The target is a thioesterase domain-containing protein from Actinomycetota.

Target sequence: MDNTDLSSGLIGMLGIRVVSVDADSCVLSWTTGPEHFQPVGITHGGVFCAAVETAASIAAGAWFGDRGQVVGTSNHTEFLRPVREGTMTATAIPVHRGRSQQLWDVAITDEQGRLVSTGRVRLANLPG

Starting binder sequence: SPPARLSLRTLIGIGPFLGLNPDDPDSIEQFKALAKANGHDPDEAYREFKAEVERLKRERANQ

Here is the predicted structure of the unmutated complex.
């Protein structure tokens, strides 16, 4: 399997790209549109769940660094505003970064900075 | 206070999880921007990222 196959997974299918990442944050962006819609014609809630999970996983992995791997163990995502089309920004910030687990909050905002969705992800640190 | 910058090794290590293809022009620009934002020379960082991806492909082919 080459790198192209890995990049074509769910994140690639959704058009999600990384805007920034450092040890304390991760910012993602994508443009939601008809390929993201549920049948009534607004962005499927699962897209927000995927963005929340991805932002938290990247941020947690970046903070944990060379100490090993990080795997998500729970994702609680709230859907606060229906969205049809537009550029979405997901921002992950830490809540708790412990020896065995991490908690990250992710806020998803629209182009006007309005909160569209928010989530909290728990992750396990797997030393290796 | 100084920014919480990622080491180049960490940035390269998470690269595959970011969905970045080192042979794709958009991925190249994106990785270089991330590297620069974290205090690294973008051209050197890209060369190391590409070398690491090629190393991983070689390891998979040998398994």
């Amino acid at each position: 399997m080459d790198n192209t196959d890995l990049s074509s997974g769910l994140i690639g299918m959704l058009g999600i790209r990384v805007v920034s990442v450092d040890a304390d944050s991760c910012v993602l962006s994508w443009t939601t549109g008809p390929e993201h819609f549920q049948p009534v014609g607004i962005t499927h809630g699962g897209v927000f769940c995927a963005a929340v999970e991805t932002a938290a996983s990247i941020a947690a992995g970046a903070w944990f660094g060379d100490r090993g791997q990080v795997v998500g163990t729970s994702n609680h995502t709230e859907f606060l505003r229906p969205v049809r089309e537009g550029t979405m920004t997901a921002t992950a910030i830490p809540v708790h970064r412990g020896r065995s687990q991490q908690l990250w909050d992710v806020a998803i905002t629209d182009e006007q900075g309005r909160l569209v969705s928010t989530g909290r992800v728990r992750l396990a640190n797997l030393p290796g | 206070s100084p920014p919480a910058r990622l080491s180049l090794r960490t940035l390269i290590g998470i690269g595959p999880f970011l969905g970045l293809n080192p042979d794709d022009p958009d991925s190249i620009e994106q990785f270089k921007a991330l590297a620069k934002a974290n205090g690294h020379d973008p051209d050197e960082a890209y060369r190391e990222f590409k070398a690491e991806v090629e190393r991983l492909k070689r390891e998979r082919a040998n398994q």

All structures and binding effects described here are computed predictions, and none has been measured.

## Mutant 1: A4S and R9L

Binder loop residue A4 rests against target A23 and D24, with a backbone hydrogen bond to A23. In binder helix 1, R9 forms a salt bridge with target D66. What do A4S and R9L do together?

Result: Computed binding goes down sharply, and the starting sequence remains the working design. The mutant cannot be placed reliably on the target. Losing the charge pair may contribute, but the two mutations cannot be judged separately.

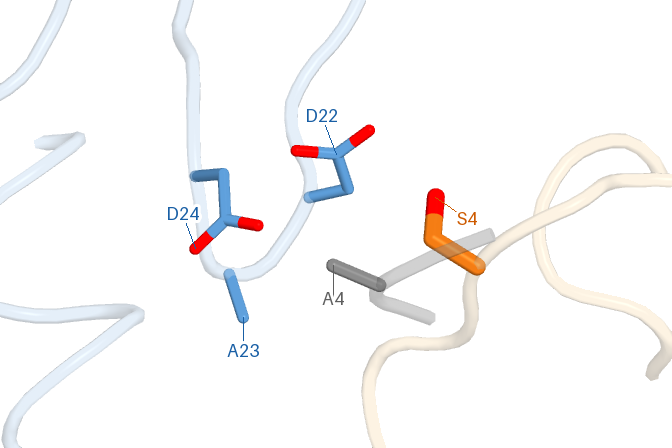
A4S, laid onto the earlier design's pose, with the old side chain in gray, the new one in orange and target D22, A23 and D24 in blue. Dashes in these pictures mark polar contacts in a single prediction; a bond that most other predictions lack is treated as absent in the text.

## Mutant 2: L18V

L18, in binder helix 1, lies against the hydrophobic target residues V18 and I58. What happens when L18V shortens it?

Result: The mutant is expected to be a weaker binder and is set aside. Its position on the target is uncertain. In this sequence, valine may not reach the surface that leucine covers.

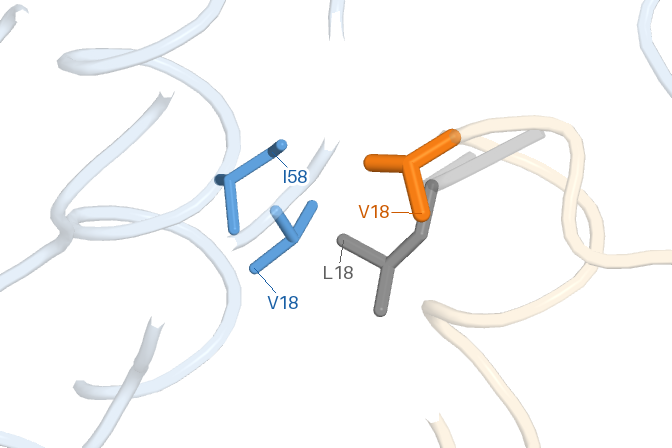
Binder mutation L18V beside target V18 and I58.

## Mutant 3: L20P

Binder L20 sits in a loop and has no consistent contact with the target. Does L20P matter?

Result: There is a predicted loss, so L20 stays. No dependable binding arrangement emerges, and contacts do not explain the result. Proline restricts the backbone and lacks an amide hydrogen, so it might distort the loop.

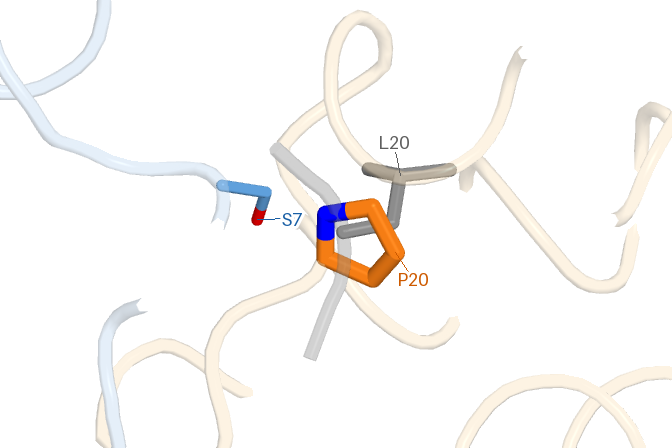
L20P shown with target S7.

## Mutant 4: A4N

Binder A4 touches target A23 and D24 and hydrogen-bonds to A23, backbone to backbone. How does A4N, which adds an amide side chain, fare?

Result: Computed binding goes up, and A4N enters the working design. N4 keeps the backbone bond, touches target D22 and D24, and adds a hydrogen bond to D22. A short hydrogen-bond donor probably suits this acidic stretch of the target.

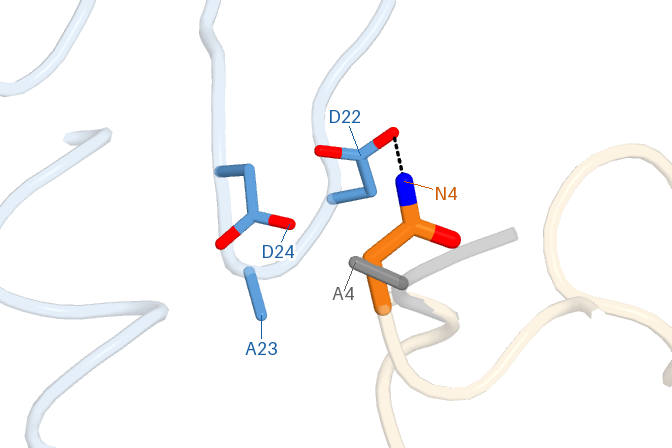
A4N beside target D22, A23 and D24.

## Mutant 5: L18V

With N4 in place, binder L18 still contacts target V18 and I58. What does L18V do in this setting?

Result: The predicted loss is large, and leucine is retained. Again the complex cannot be modelled with confidence. The asparagine in the loop evidently does not offset the cost of valine in this version of helix 1.

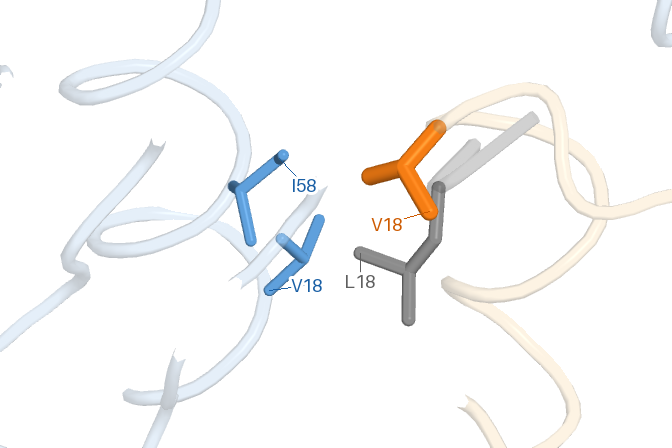
Binder mutation L18V with target V18 and I58.

## Mutant 6: L18I

L18I keeps the size of the binder side chain facing target V18 and I58, but moves its branch point nearer the backbone. What follows?

Result: This mutant is expected to be a much weaker binder and is dropped. I18 touches the same two residues, and binder F17 reaches target I58. However, binder I14 loses target A62, and binder L34 loses target V18. The altered shape may shift how both helices sit, although these contacts hardly explain the size of the loss.

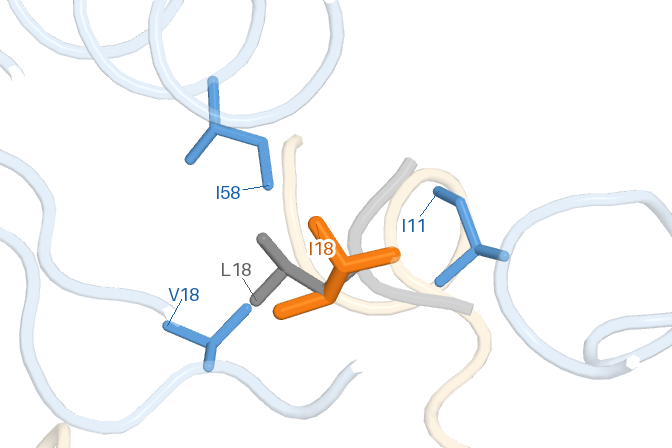
L18I among target I11, V18 and I58.

## Mutant 7: L18N

L18N replaces the binder leucine lying against target V18 and I58 with a polar residue of similar shape. How does the prediction respond?

Result: Computed binding goes far down, so the working design is unchanged. The mutant has no reliable placement. A likely reason is that burying an amide strips away its water, while these hydrophobic side chains offer no hydrogen bonds in return.

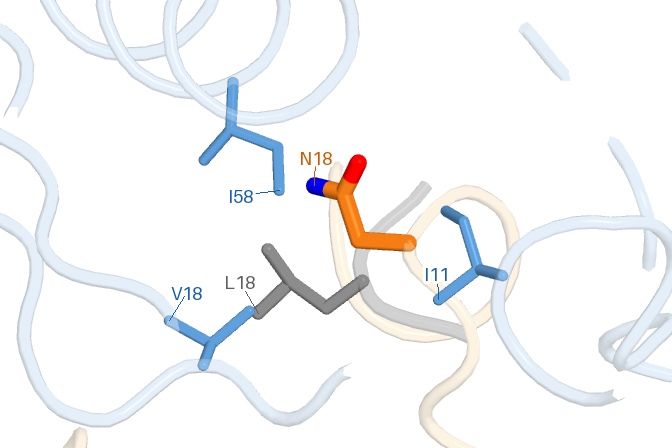
L18N, laid onto the earlier design's pose, with target I11, V18 and I58.

## Mutant 8: P16V

P16 lies within binder helix 1 and touches target L6. What is the effect of P16V?

Result: It brings a predicted gain and joins A4N in the working design. V16 itself has no persistent target contact, but binder I14 now meets target I58, and binder F17 meets target I11 and I58. Packing is lost between binder N4, R9 and I14 and target D24, D66 and A62, respectively. Proline interrupts helical hydrogen bonding, so removing it may let helix 1 settle against the hydrophobic patch.

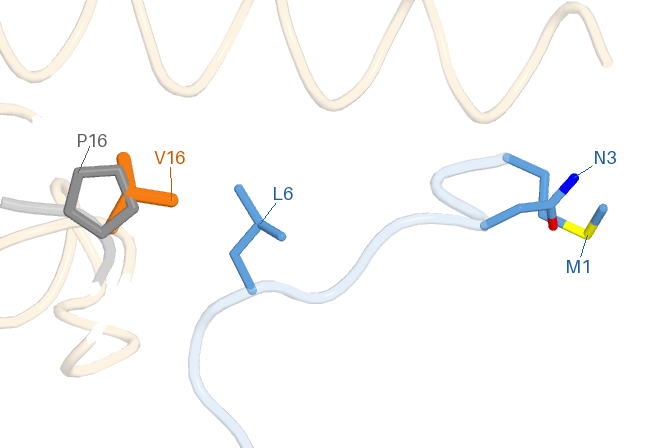
P16V shown with target M1, N3 and L6.

## Mutant 9: N4V and N38F

Binder N4 now hydrogen-bonds to target D22 and D24 and, through its backbone, to A23. N38, in binder helix 2, bonds to the backbone of target V21. What if N4V and N38F make both hydrophobic?

Result: A much weaker binder is expected, and both asparagines stay. The modelled complex is too uncertain to read. Neither new side chain can form hydrogen bonds, which plausibly matters, though each mutation's share is unknown.

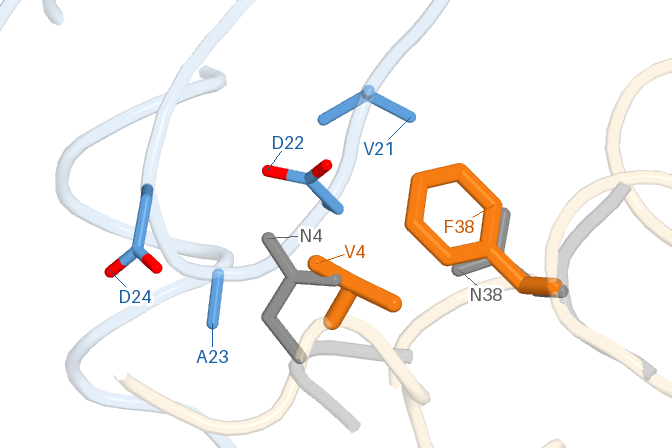
N4V and N38F, laid onto the earlier design's pose, with target V21, D22, A23 and D24.

## Mutant 10: Q30M and K57R

Q30, in binder helix 2, leans on target R17 and hydrogen-bonds to the backbone of target V18. K57, in binder helix 3, grazes target T4. How do Q30M and K57R fare together?

Result: Computed binding is about the same, and neither is kept. M30 touches target R17 and V18 without the hydrogen bond, while R57 finds no lasting contact. Methionine packing may make up for the missing bond, or the two mutations may offset each other.

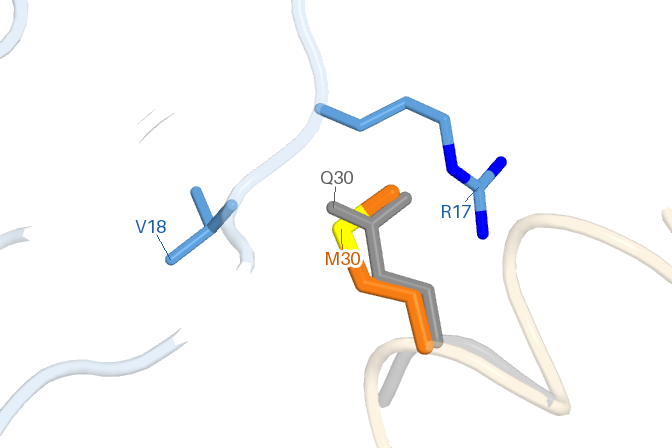
Q30M beside target R17 and V18.

## Mutant 11: K57Y

Binder K57 has only a glancing contact with target T4. What comes of placing an aromatic ring there with K57Y?

Result: Predicted binding is essentially unchanged, and K57 remains. Y57 merely brushes target L6. This position probably lies too near the edge of the interface for the exchange to matter.

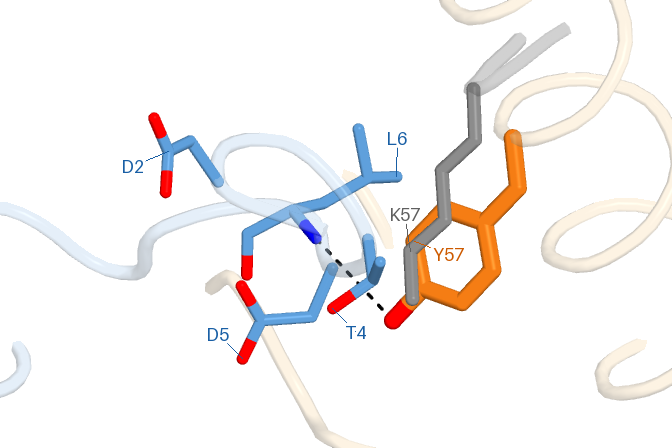
K57Y shown with target D2, T4, D5 and L6.

## Mutant 12: N4F

Binder N4 makes hydrogen bonds to target D22 and D24 and to the backbone of A23. What does N4F do?

Result: There is a large predicted loss, so N4 is kept. F4 preserves the backbone bond and rests on target A23 and D24, but the hydrogen bonds to both aspartates disappear. New bonds from binder S7 and T10 to target D66 apparently do not compensate. This suggests that the acidic stretch prefers a compact polar partner to a bulky ring.

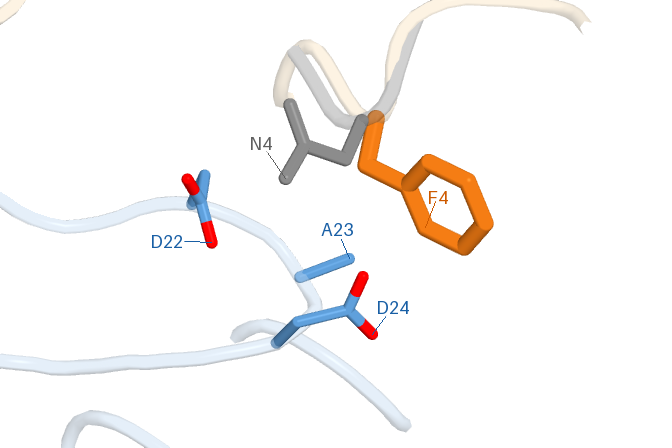
N4F beside target D22, A23 and D24.

## Mutant 13: T10E and R60S

T10, in binder helix 1, sits against target A62, while R60, in binder helix 3, contacts target T4. What is expected of T10E with R60S?

Result: Computed binding goes down steeply, and the pair is discarded. No trustworthy arrangement is found. Glutamate might crowd target A62 or repel nearby D66, and serine gives up arginine's reach, but either mutation or both could be responsible.

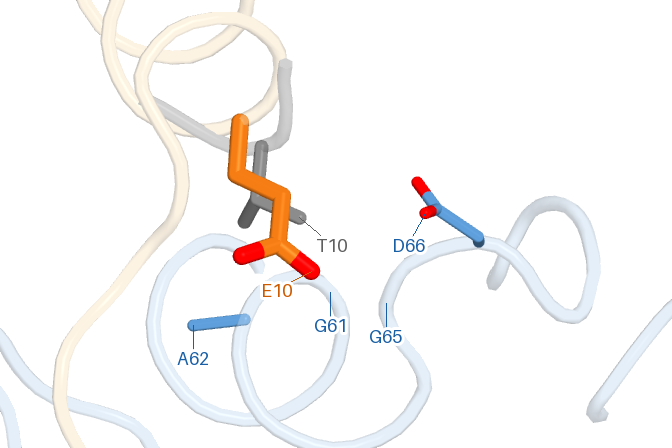
T10E shown with target G61, A62, G65 and D66.

## Mutant 14: L34M

In binder helix 2, L34 contacts target V18 and S20. How does the more flexible side chain of L34M compare?

Result: Computed binding holds roughly level, and the working design keeps leucine. M34 still touches target V18 and trades S20 for V21. One hydrophobic side chain seems to serve about as well as the other along this strand.

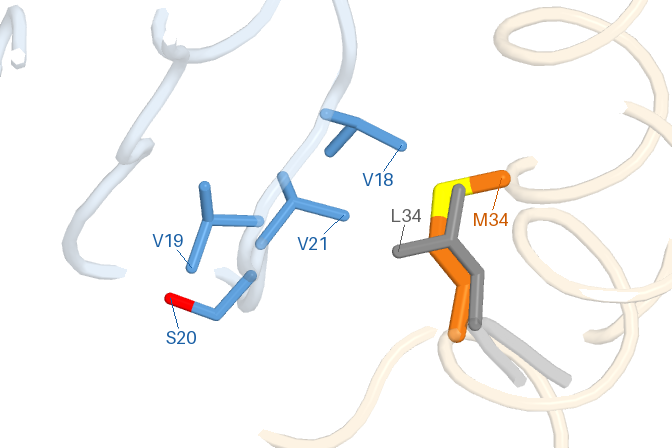
L34M alongside target V18, V19, S20 and V21.

## Mutant 15: R9K and L18V

In the working design, binder R9 only skims target D66, and binder L18 lies against target V18 and I58. What happens when R9K is combined with L18V?

Result: The mutant is expected to be a stronger binder and becomes the working design. K9 remains in marginal contact with target D66, while binder V18 touches target I11 as well as V18 and I58. L18V gave predicted losses twice when binder P16 was present, so removing that proline may have repositioned the helix in a way that suits valine. However, R9K is never tested alone, and neither mutation can take sole credit.

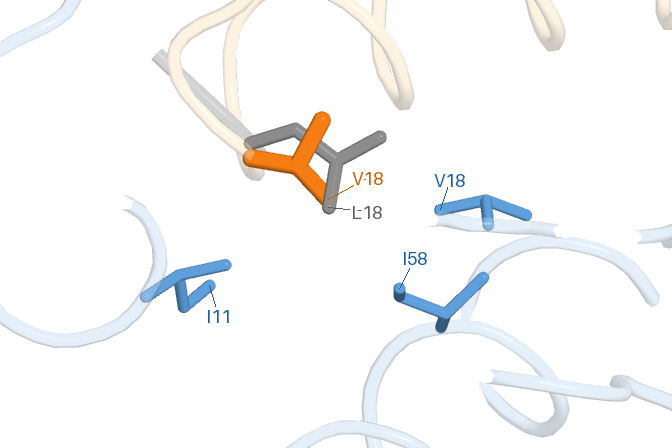
Binder mutation L18V among target I11, V18 and I58.

## Mutant 16: Q30W

Binder Q30 touches target R17 and hydrogen-bonds to the backbone of target V18. What is the effect of Q30W, which brings a larger hydrogen-bond donor?

Result: The predicted loss is large, and Q30 stays. W30 bonds to and rests against target V18 but leaves R17. Binder S7 and T10 gain hydrogen bonds to target D66, and binder L34 reaches target V21. Meanwhile, binder N4 loses its hold on target D22 and its backbone bond to A23. The bulky ring may tilt the binder and pull that loop away.

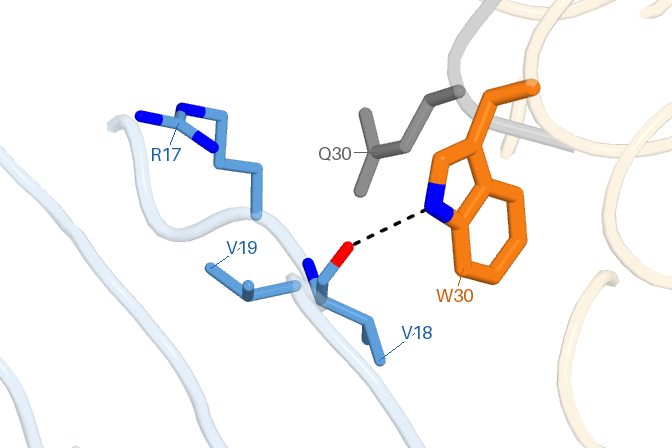
Q30W beside target R17, V18 and V19.

## What the predictions favor

The best design overall is mutant 15, which carries A4N, R9K, P16V and L18V. It is expected to be a much stronger binder than the starting sequence, and its interface is modelled with confidence.

Final binder sequence: SPPNRLSLKTLIGIGVFVGLNPDDPDSIEQFKALAKANGHDPDEAYREFKAEVERLKRERANQ

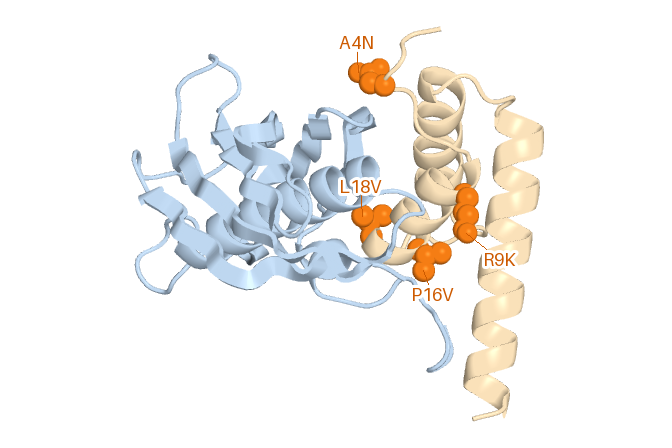
The whole final complex, with the target in pale blue, the binder in pale orange and the side chains that differ from the start as orange spheres.

The predictions favor a hydrophobic binder face over target I11, V18, V21, I58 and A62. Binder L6, T10, I14, F17 and V18 supply most of it, helped by leucine or methionine at position 34. Helix 1 does better with valine than with proline at position 16. Binder position 18 appears to need a hydrophobic residue matched to its setting: leucine beats valine, isoleucine and asparagine while P16 is present, and valine is favored only alongside V16 and K9.

Around this face, the favored design places amides that hydrogen-bond to the target strand: binder N4 to target D22, and binder Q30 and N38 to the backbones of target V18 and V21. The evidence is clearest for N4, whereas methionine is tolerated at position 30, at least together with K57R. In helix 3, binder L56 and R60 contact target L6, and position 57 seems permissive.

The predictions argue against large aromatic residues at binder positions 4 and 30, a polar residue at 18, and proline at 16 or 20. They also disfavor A4S with R9L, N4V with N38F, and T10E with R60S, though these warnings apply only to the pairs.